# Tracing replacements in an antibody Fv against an acyl carrier protein

Target, the acyl carrier protein of Proteiniclasticum sediminis: MIFEKVQEVLAKELSMDKGEILLESSFEDLGIDSLDLVELVMQLEEEFDITIDEAEGLKTIKEVVDYIAAKVG

Starting Fv: VH: EVQLVESGAEVKKPGASVKVSCKASGYDFTSKLIHWVRQAPGQRLEWMGWINFGGGITKYSQKFQDRVTITRDTSASTAYMELSSLRSEDTAIYYCARLDETEDRSGSYVYKIKPIYWGQGTLVTVSS VL: QSALTQPASVSGSPGQSITISCTGTSSDLGRGRGGSWFQQHPGKAPKLMLYDDSKRKSGVSSRFSGSKSGNTASLTISGLQAEDEADYYCSSYISMKQIVFGGGTKLTVL

The two are predicted to dock like this:
Amino acid sequence: MIFEKVQEVLAKELSMDKGEILLESSFEDLGIDSLDLVELVMQLEEEFDITIDEAEGLKTIKEVVDYIAAKVG
Amino acid sequence: EVQLVESGAEVKKPGASVKVSCKASGYDFTSKLIHWVRQAPGQRLEWMGWINFGGGITKYSQKFQDRVTITRDTSASTAYMELSSLRSEDTAIYYCARLDETEDRSGSYVYKIKPIYWGQGTLVTVSS
Amino acid sequence: QSALTQPASVSGSPGQSITISCTGTSSDLGRGRGGSWFQQHPGKAPKLMLYDDSKRKSGVSSRFSGSKSGNTASLTISGLQAEDEADYYCSSYISMKQIVFGGGTKLTVL
């Protein structure tokens, strides 16, 4: 659901295999820096039709998924 | 003391493959990226890709993605770069390197190149 | 993958100061990812001189200084010495910790 959509957006934006993006993956392990994250946040806002005010503390895919779930729920 | 030690020089024919090894020692490099960079004679440095040593995730440059495979053996503390379908233009010195830096903690979250260590380089010669 | 633009060569006399430019784009140097400078003597691996635009690596002489304005990074070497004769490369990250290098500048000390 949310995780699968997050996987799809990230795989597309980062040109990587969807299966390499796990819930426990950290952005550091994926080579994603803070400037990359800003661009990914914009794509996630569009995908989920939400505003993401506070990406600074998000370090893992699970944290992103949980944040989005709270916003859409 | 951190060291990156590469395998010895290689001579290959066009169409063959080469696999260069890079053994790391002197610290724990799990969750660190190992980069591969090459330099043909008289030419610029070219980034080929990286591997996250702990997780095995890779990123390849667009130029090399169809011919390069980067792997690692965590038990041997060794990364590998394999380049296939070799051409004479692939004659170069191939370096492994740790080029990552820690993020600035003063409220900025920006990654910057801080090359810590380079391997000694591996000359690969491709000639018919 | 884009490349950073450097002059092919520069020269100077012992004791002189010289500046090497490195021009990128808003996707690399202009995006706030810090630029780095490497020195390479023949037959040797590159050696980091500066990172984060202007920070010297430990053990690097204060004769080496760096700056960045917009999309252009600059390396200045003051008090040129014969051992400064080498190739100099700038670099920057782009997305996903991919690296772009400049074409290199050959410094000749006459």
């Amino acid at each position: 659901m949310i995780f699968e959509k997050v996987q799809e957006v990230l795989a597309k934006e980062l040109s990587m295999d969807k299966g390499e993006i796990l819930l426990e993956s950290s952005f550091e392990d994926l080579g994603i820096d803070s400037l990359d994250l800003v661009e990914l946040v914009m794509q996630l806002e569009e995908e989920f039709d939400i505003t993401i005010d506070e990406a600074e503390g998000l370090k893992t895919i699970k944290e992103v998924v949980d944040y989005i779930a709270a916003k859409v729920g | 003391e951190v060291q990156l030690v590469e395998s010895g020089a290689e001579v290959k024919k066009p169409g063959a493959s080469v696999k260069v090894s890079c053994k790391a020692s002197g610290y724990d490099f799990t969750s660190k990226l190992i980069h591969w960079v090459r330099q043909a004679p008289g030419q610029r440095l070219e980034w080929m890709g990286w591997i996250n040593f702990g997780g095995g995730i890779t990123k390849y440059s667009q130029k090399f993605q169809d011919r390069v495979t980067i792997t690692r053996d965590t038990s041997a503390s060794t990364a590998y770069m394999e380049l296939s379908s070799l051409r004479s233009e692939d004659t170069a010195i191939y370096y492994c390197a740790r080029l990552d830096e820690t993020e600035d903690r003063s409220g900025s979250y920006v990654y910057k190149i801080k090359p810590i260590y380079w391997g000694q380089g591996t000359l690969v010669t491709v000639s018919s | 993958q884009s490349a950073l633009t450097q002059p092919a060569s520069v020269s100077g006399s012992p004791g002189q100061s010289i500046t090497i430019s490195c021009t990128g784009t808003s996707s690399d140097l202009g995006r706030g990812r810090g630029g780095s400078w490497f020195q390479q003597h023949p037959g040797k691996a590159p050696k980091l001189m500066l990172y984060d635009d202007s920070k010297r690596k430990s053990g690097v002489s204060s004769r080496f200084s760096g700056s960045k304005s917009g999309n252009t990074a600059s390396l200045t070497i003051s008090g040129l010495q014969a051992e400064d004769e080498a190739d100099y490369y700038c670099s920057s990250y782009i997305s996903m910790k991919q690296i772009v290098f400049g074409g290199g500048t050959k410094l000749t000390v006459l």

The site is an acidic surface with hydrophobic residues mixed in. Its helices supply Glu13, Leu14, Glu20, Glu28, Asp29, Leu30, Ser34, Leu35, Asp36, Glu39 and Leu40, and its loops supply Ser15, Met16, Gly31, Ile32 and Asp33. Numbering runs sequentially along each chain, and residues named without a heavy-chain or light-chain label belong to the target. All structures and binding outcomes here are computed, with no measurements behind them.

At the start, heavy-chain Trp50 lies against Leu30 and Gly31, and heavy-chain Lys59 hydrogen-bonds to the Leu14 backbone. Heavy-chain Tyr109 and Tyr111 meet Ser34 and Asp33, respectively. Light-chain Arg31 and Arg33 flank Leu35 and pair with nearby acids, while light-chain Met96 and Lys97 cover Leu14, Gly31 and Ile32. This design is the current lead going into the first round.

## Round 1: heavy-chain I57L

With I57L, the predicted association with the target seems to deteriorate. Heavy-chain Ile57, in CDR-H2, grazes Glu20, Asp29 and Leu30, but the leucine variant cannot be placed reliably on the target. The two side chains are equally large, so the position of the branch may matter. The current lead stays.

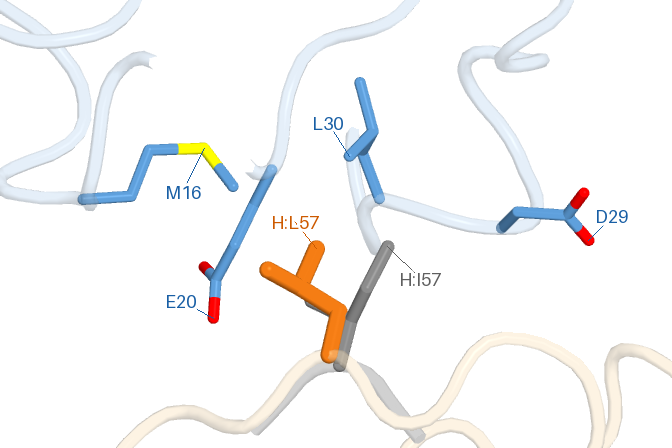
Heavy-chain I57L overlaid on the earlier pose near Met16, Glu20, Asp29 and Leu30, with the old side chain gray, the new one orange and target residues blue. These views use one predicted model apiece and draw its polar contacts as dashes; a bond that most other predictions lack is treated as absent in the text.

## Round 2: heavy-chain K59H

With K59H, the modelled complex seems more loosely bound. Heavy-chain Lys59 reaches from CDR-H2 to the Leu14 backbone, whereas the histidine variant has no dependable pose. A shorter, mostly neutral side chain probably struggles to supply that hydrogen bond. The lysine is kept.

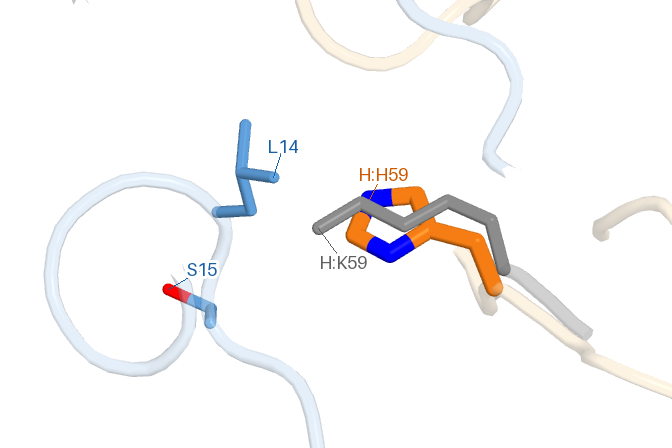
Heavy-chain K59H overlaid on the earlier pose beside Leu14 and Ser15.

## Round 3: light-chain R31I

After R31I, the complex is predicted to stay about as stable as before. Light-chain Arg31, in CDR-L1, contacts Leu35 and forms a salt bridge with Glu39; isoleucine only brushes Leu35. New contacts may compensate, as light-chain Ser95 hydrogen-bonds to Asp36 and light-chain Met96 meets Gly31. The current lead is unchanged.

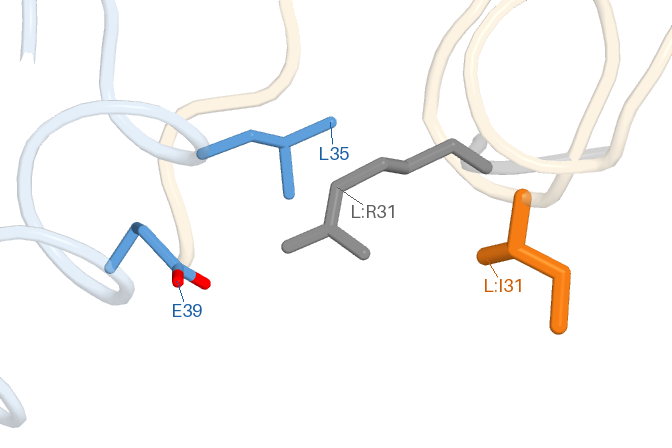
Light-chain R31I with Leu35 and Glu39.

## Round 4: light-chain G32I

The short version for G32I: worse predicted binding. Light-chain Gly32 sits between the CDR-L1 arginines and only skims Leu35. With isoleucine, no trustworthy arrangement emerges, perhaps because the loop needs glycine's backbone freedom to position those neighbors. The replacement is dropped.

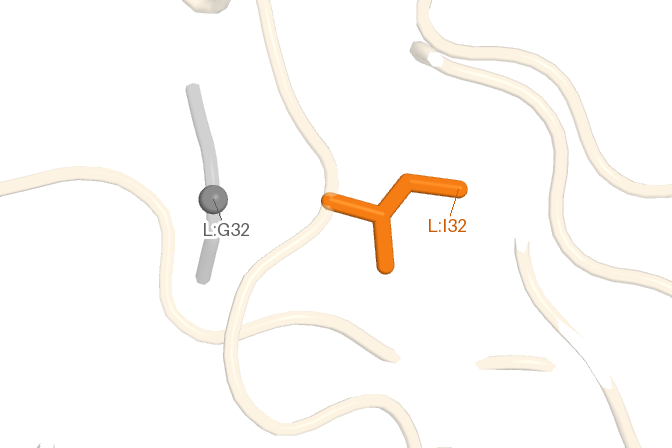
Light-chain G32I overlaid on the earlier pose, with no target residue near enough to draw.

## Round 5: light-chain R31K

With R31K, the binder is predicted to rank alongside the current lead. Lysine keeps the charge but loses the Glu39 salt bridge and makes only glancing contact with Leu35. Light-chain Ser95 again finds Asp36. Together with round 3, this suggests that the bridge is dispensable in the starting design, although the arginine stays.

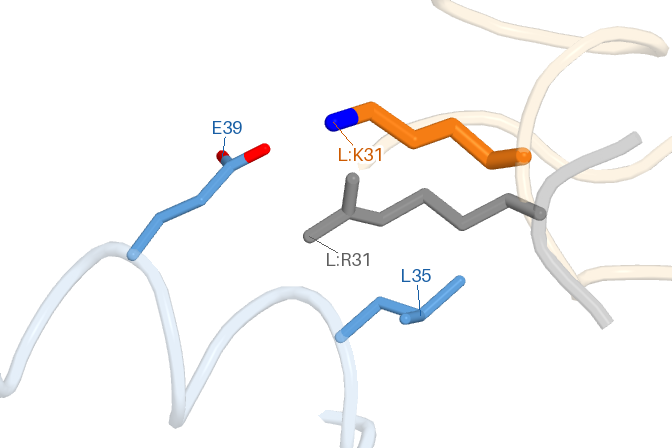
Light-chain R31K with Leu35 and Glu39.

## Round 6: heavy-chain S31D, N52D and Y111W

The S31D, N52D and Y111W replacements together reduce predicted affinity. Heavy-chain Ser31 in CDR-H1 lightly touches Glu28, heavy-chain Asn52 in CDR-H2 brushes Asp29, and heavy-chain Tyr111 in CDR-H3 rests on Asp33. The variant's placement is uncertain. Repulsion from the new aspartates and the bulk of tryptophan are both plausible causes, and this round cannot separate them. None is kept.

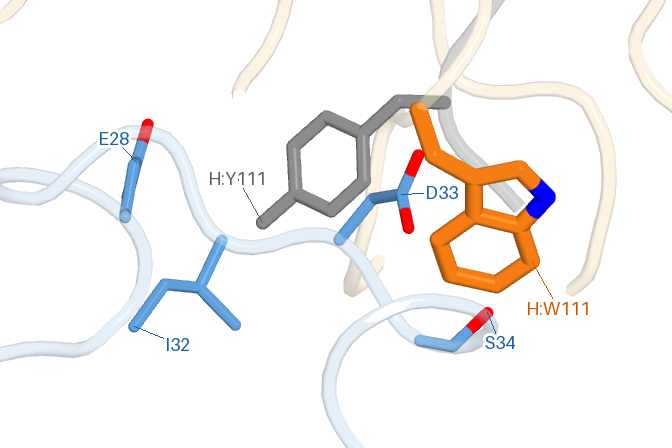
Heavy-chain Y111W overlaid on the earlier pose near Glu28, Ile32, Asp33 and Ser34.

## Round 7: heavy-chain Y111D

With Y111D, the predicted association seems to improve greatly. The tyrosine's packing against Asp33 disappears, and the aspartate makes no consistent target contact. Heavy-chain Asn52 settles against Asp29 and heavy-chain Ile57 against Glu20, while light-chain Arg31 loses its packing on Glu39.

These contacts do not readily explain so large a gain, especially from adding an acid to face an acidic target. Removing the ring may let the Fv seat better. This variant becomes the current lead.

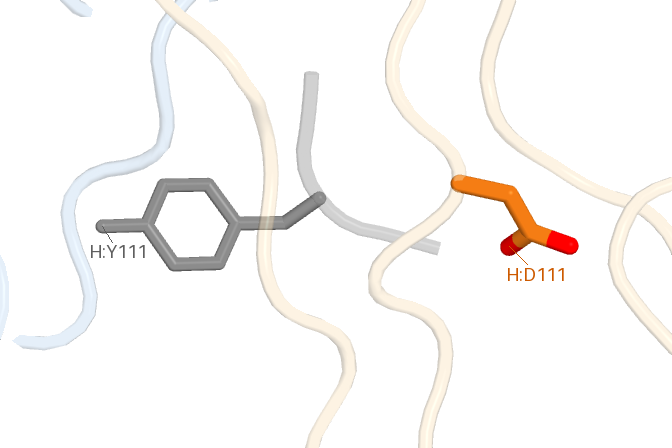
Heavy-chain Y111D, with the old binder overlaid on the new pose and no target residue near enough to draw.

## Round 8: heavy-chain I57L and R105N, light-chain M96F

With I57L, R105N and M96F, the modelled complex seems more loosely bound. Heavy-chain Leu57 trades Glu20 for Met16 and Leu30, and heavy-chain position 105 stays clear of the target. In CDR-L3, light-chain Met96 contacts Leu14 and Met16; phenylalanine covers Glu13, Leu14, Ile32 and Asp36, keeping the backbone hydrogen bond to Asp36. Heavy-chain Asn52 switches from packing on Asp29 to bonding with its backbone.

Broader contact is evidently not enough. I57L is a suspect, given round 1, but is not isolated here. The set is dropped.

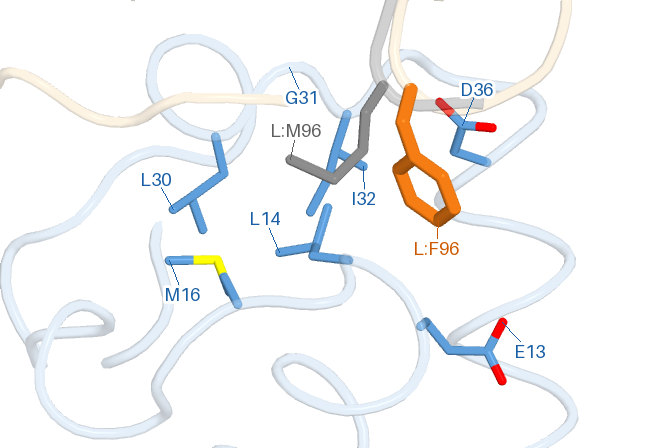
Light-chain M96F with Glu13, Leu14, Met16, Leu30, Gly31, Ile32 and Asp36.

## Round 9: heavy-chain L33F, light-chain S95R and M96F

Owing to L33F, S95R and M96F, the complex is predicted to strengthen. Heavy-chain Phe33 reaches from CDR-H1 to Gly31, which the leucine did not steadily contact. Light-chain Arg95 exchanges serine's faint contact with Asp36 for a salt bridge to Glu13, and light-chain Phe96 covers the same patch as in round 8. The pose shifts: heavy-chain Ile57 moves from Glu20 to Asp29, heavy-chain Asn52 loses its packing on Asp29, and heavy-chain Tyr109 packs against Ser34.

A ring can lie close against a glycine's exposed backbone, and arginine complements glutamate, but no single replacement can take the credit. All three enter the current lead.

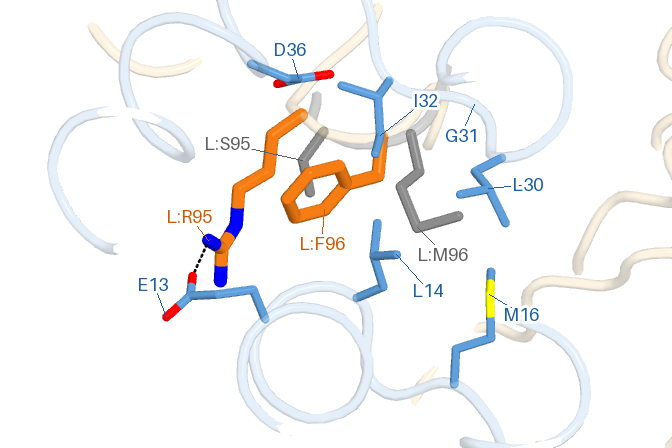
Light-chain M96F and S95R with Glu13, Leu14, Met16, Leu30, Gly31, Ile32 and Asp36.

## Round 10: heavy-chain F33P, V110P and D111G

The short version for F33P, V110P and D111G: much worse predicted binding. In the current lead, heavy-chain Phe33 covers Gly31, heavy-chain Val110 grazes Ser34, and heavy-chain Asp111 now lies against Asp33 despite their like charges. The variant finds no convincing binding mode. Losing the ring may contribute, as may loop distortion from two prolines and a glycine. The set is discarded.

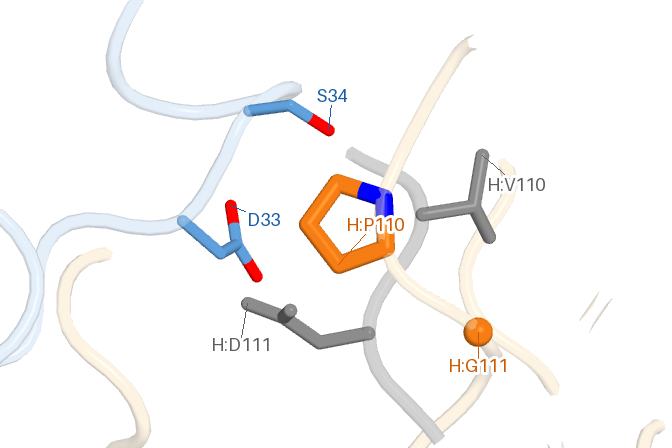
Heavy-chain V110P and D111G with Asp33 and Ser34.

## Round 11: heavy-chain E101K

With E101K, the binder is expected to rank alongside the current lead. The CDR-H3 glutamate has no stable target contact, whereas lysine packs against Glu28 and forms a salt bridge. Heavy-chain Asn52 bonds to the Asp29 backbone and the heavy-chain Asp111 backbone to Asp33, while heavy-chain Tyr109 loses its packing on Ser34. The cost of shedding water may cancel the benefit of the new ion pair. The glutamate stays.

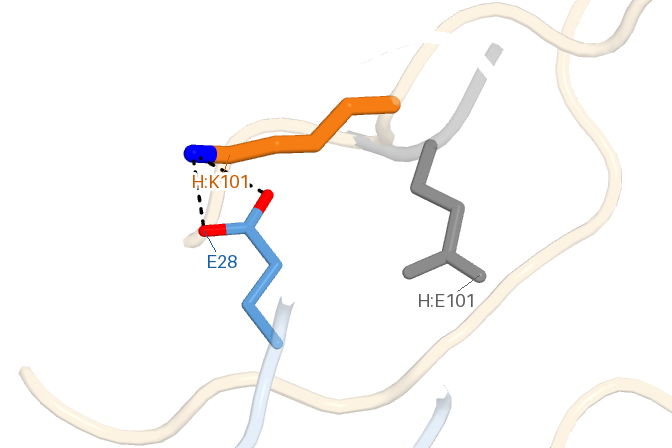
Heavy-chain E101K with Glu28.

## Round 12: heavy-chain W50T and T58K, light-chain K97S

The W50T, T58K and K97S replacements sharply reduce predicted affinity. Beforehand, heavy-chain Trp50 covers Leu30 and Gly31, heavy-chain Thr58 hydrogen-bonds to Glu20, and light-chain Lys97 lies against Gly31. Afterward, the complex cannot be modelled with confidence. Shrinking two side chains around Gly31 plausibly hollows out the interface, though the individual costs are unknown. The current lead stays.

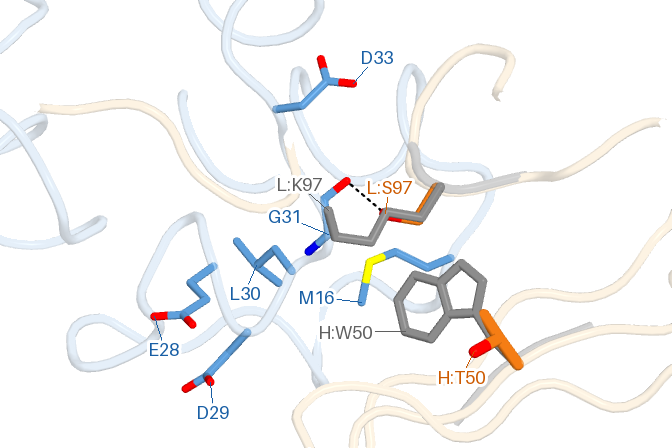
Light-chain K97S and heavy-chain W50T with Met16, Glu28, Asp29, Leu30, Gly31 and Asp33.

## Round 13: heavy-chain N52G, I57V and V110G

With N52G, I57V and V110G, the predicted association seems to hold. The glycines give up only marginal contacts, with Glu28 and Asp29 at heavy-chain position 52 and with Ser34 at heavy-chain position 110. Heavy-chain Val57 keeps Met16 and Leu30 but loses Asp29. Heavy-chain Phe53 gains Glu28, heavy-chain Glu103 bonds to the Ser34 backbone while nearing the like-charged Asp33, and heavy-chain Tyr109 loses its packing on Ser34.

Valine shares isoleucine's branching next to the backbone, which may be why it is tolerated in this set. Nothing is carried forward.

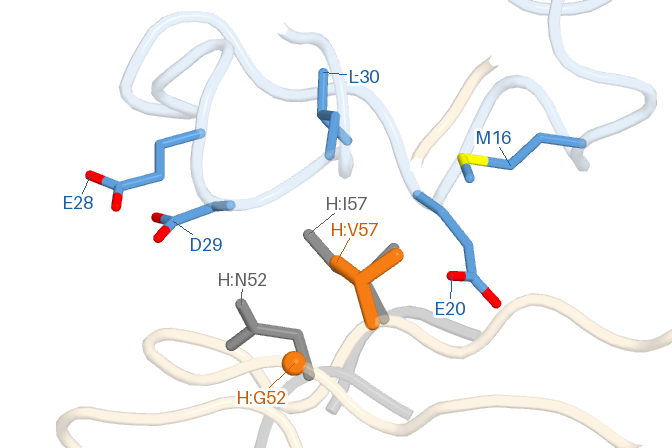
Heavy-chain I57V and N52G with Met16, Glu20, Glu28, Asp29 and Leu30.

## Round 14: heavy-chain I113Y

With I113Y, the modelled complex seems about as tightly bound. Neither side chain at this CDR-H3 position engages the target, so the ring presumably has nothing to add. The isoleucine stays.

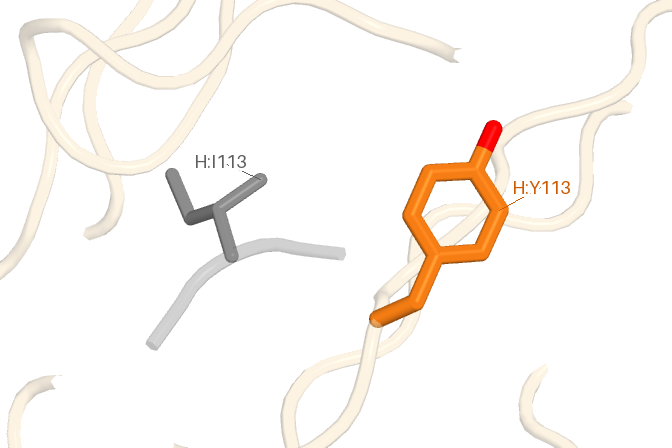
Heavy-chain I113Y, with the old binder overlaid on the new pose and no target residue near enough to draw.

## Round 15: heavy-chain R105S

After R105S, the complex is predicted to remain about as stable. Neither residue makes a lasting target contact from this part of CDR-H3, and the positive charge seems to contribute little from a distance. The current lead is unchanged.

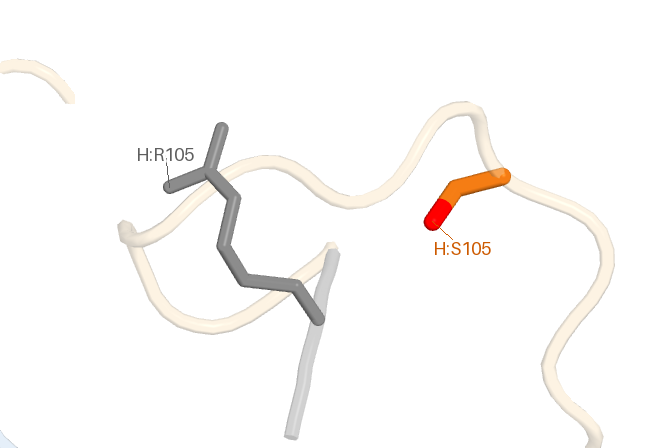
Heavy-chain R105S, with the old binder overlaid on the new pose and no target residue near enough to draw.

## Round 16: heavy-chain G55T

The short version for G55T: better predicted binding. The CDR-H2 glycine has no regular target contact, but threonine packs against Asp29. Heavy-chain Asn52 bonds to the Asp29 backbone, heavy-chain Val110 meets Leu35, and the heavy-chain Asp111 backbone bonds to Asp33, while heavy-chain Tyr109 loses its packing on Ser34. A small, uncharged side chain probably fills space beside the acid and may steady the loop. This variant becomes the current lead.

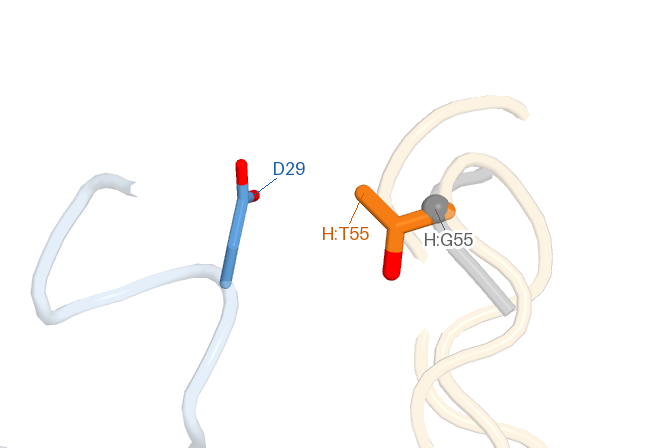
Heavy-chain G55T with Asp29.

## Round 17: heavy-chain K112R

With K112R, the binder is predicted to rank alongside the current lead. Both basic side chains at this CDR-H3 position stay off the target. Heavy-chain Asp111 no longer lies close to Asp36, but easing that repulsion brings no evident gain. The lysine is kept.

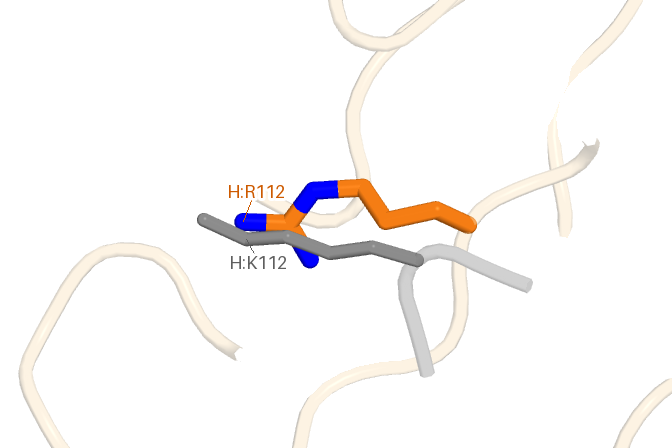
Heavy-chain K112R, with no target residue near enough to draw.

## Round 18: light-chain R33W

The R33W replacement reduces predicted affinity. Light-chain Arg33, in CDR-L1, forms salt bridges with Asp33 and Asp36 and lies against Leu35. Tryptophan offers only a hydrogen bond to Asp33, and a neutral ring probably cannot satisfy the paired acids. Heavy-chain Asp111 again parts from Asp36, without making up the loss. The arginine stays.

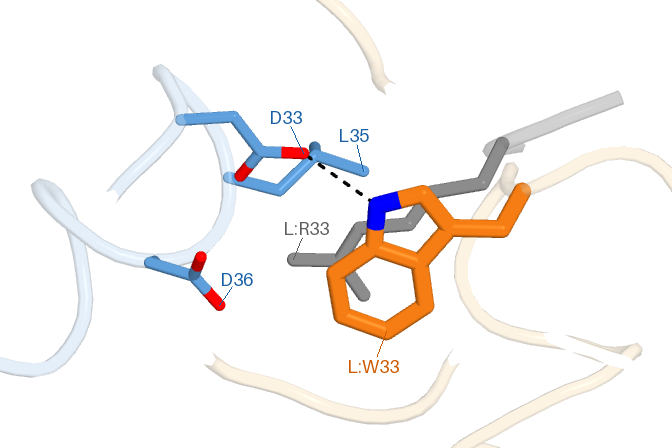
Light-chain R33W with Asp33, Leu35 and Asp36.

## The resulting design and the target's preferences

The best design overall is that of round 16, carrying heavy-chain L33F, G55T and Y111D with light-chain S95R and M96F. It is predicted to bind far better than the start, and its modelled interface is moderately confident.

Final Fv: VH: EVQLVESGAEVKKPGASVKVSCKASGYDFTSKFIHWVRQAPGQRLEWMGWINFGTGITKYSQKFQDRVTITRDTSASTAYMELSSLRSEDTAIYYCARLDETEDRSGSYVDKIKPIYWGQGTLVTVSS VL: QSALTQPASVSGSPGQSITISCTGTSSDLGRGRGGSWFQQHPGKAPKLMLYDDSKRKSGVSSRFSGSKSGNTASLTISGLQAEDEADYYCSSYIRFKQIVFGGGTKLTVL

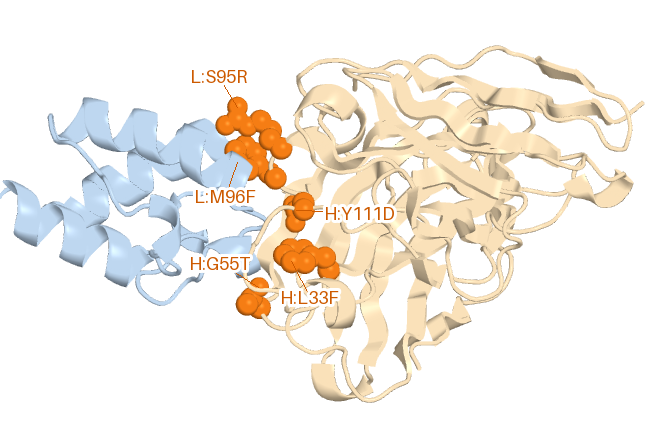
The whole final complex, with the target pale blue, the binder pale orange and side chains that differ from the start as orange spheres.

The predictions favor large side chains over the target's uncharged patch: heavy-chain Phe33 and Trp50 and light-chain Lys97 around Gly31, and light-chain Phe96 across Leu14, Ile32 and Leu40. These are supported only by grouped replacements. Single replacements support light-chain Arg33 at Asp33 and Asp36, heavy-chain Lys59 at the Leu14 backbone, a compact heavy-chain Thr55 beside Asp29, and glycine at light-chain position 32. Heavy-chain position 57 seems to suit isoleucine or valine.

Charge appears to help selectively. Light-chain Arg95 pairs with Glu13 in an improved design, but gaining a bridge to Glu28 or losing the one to Glu39 changes little. Heavy-chain position 111 favors aspartate over tyrosine despite the neighboring acids. The predictions argue against leucine at heavy-chain position 57, bulk at light-chain position 32 and removal of the two charged anchors, light-chain Arg33 and heavy-chain Lys59. They also disfavor sets that bring prolines into the contacting loops or strip the cover from Gly31.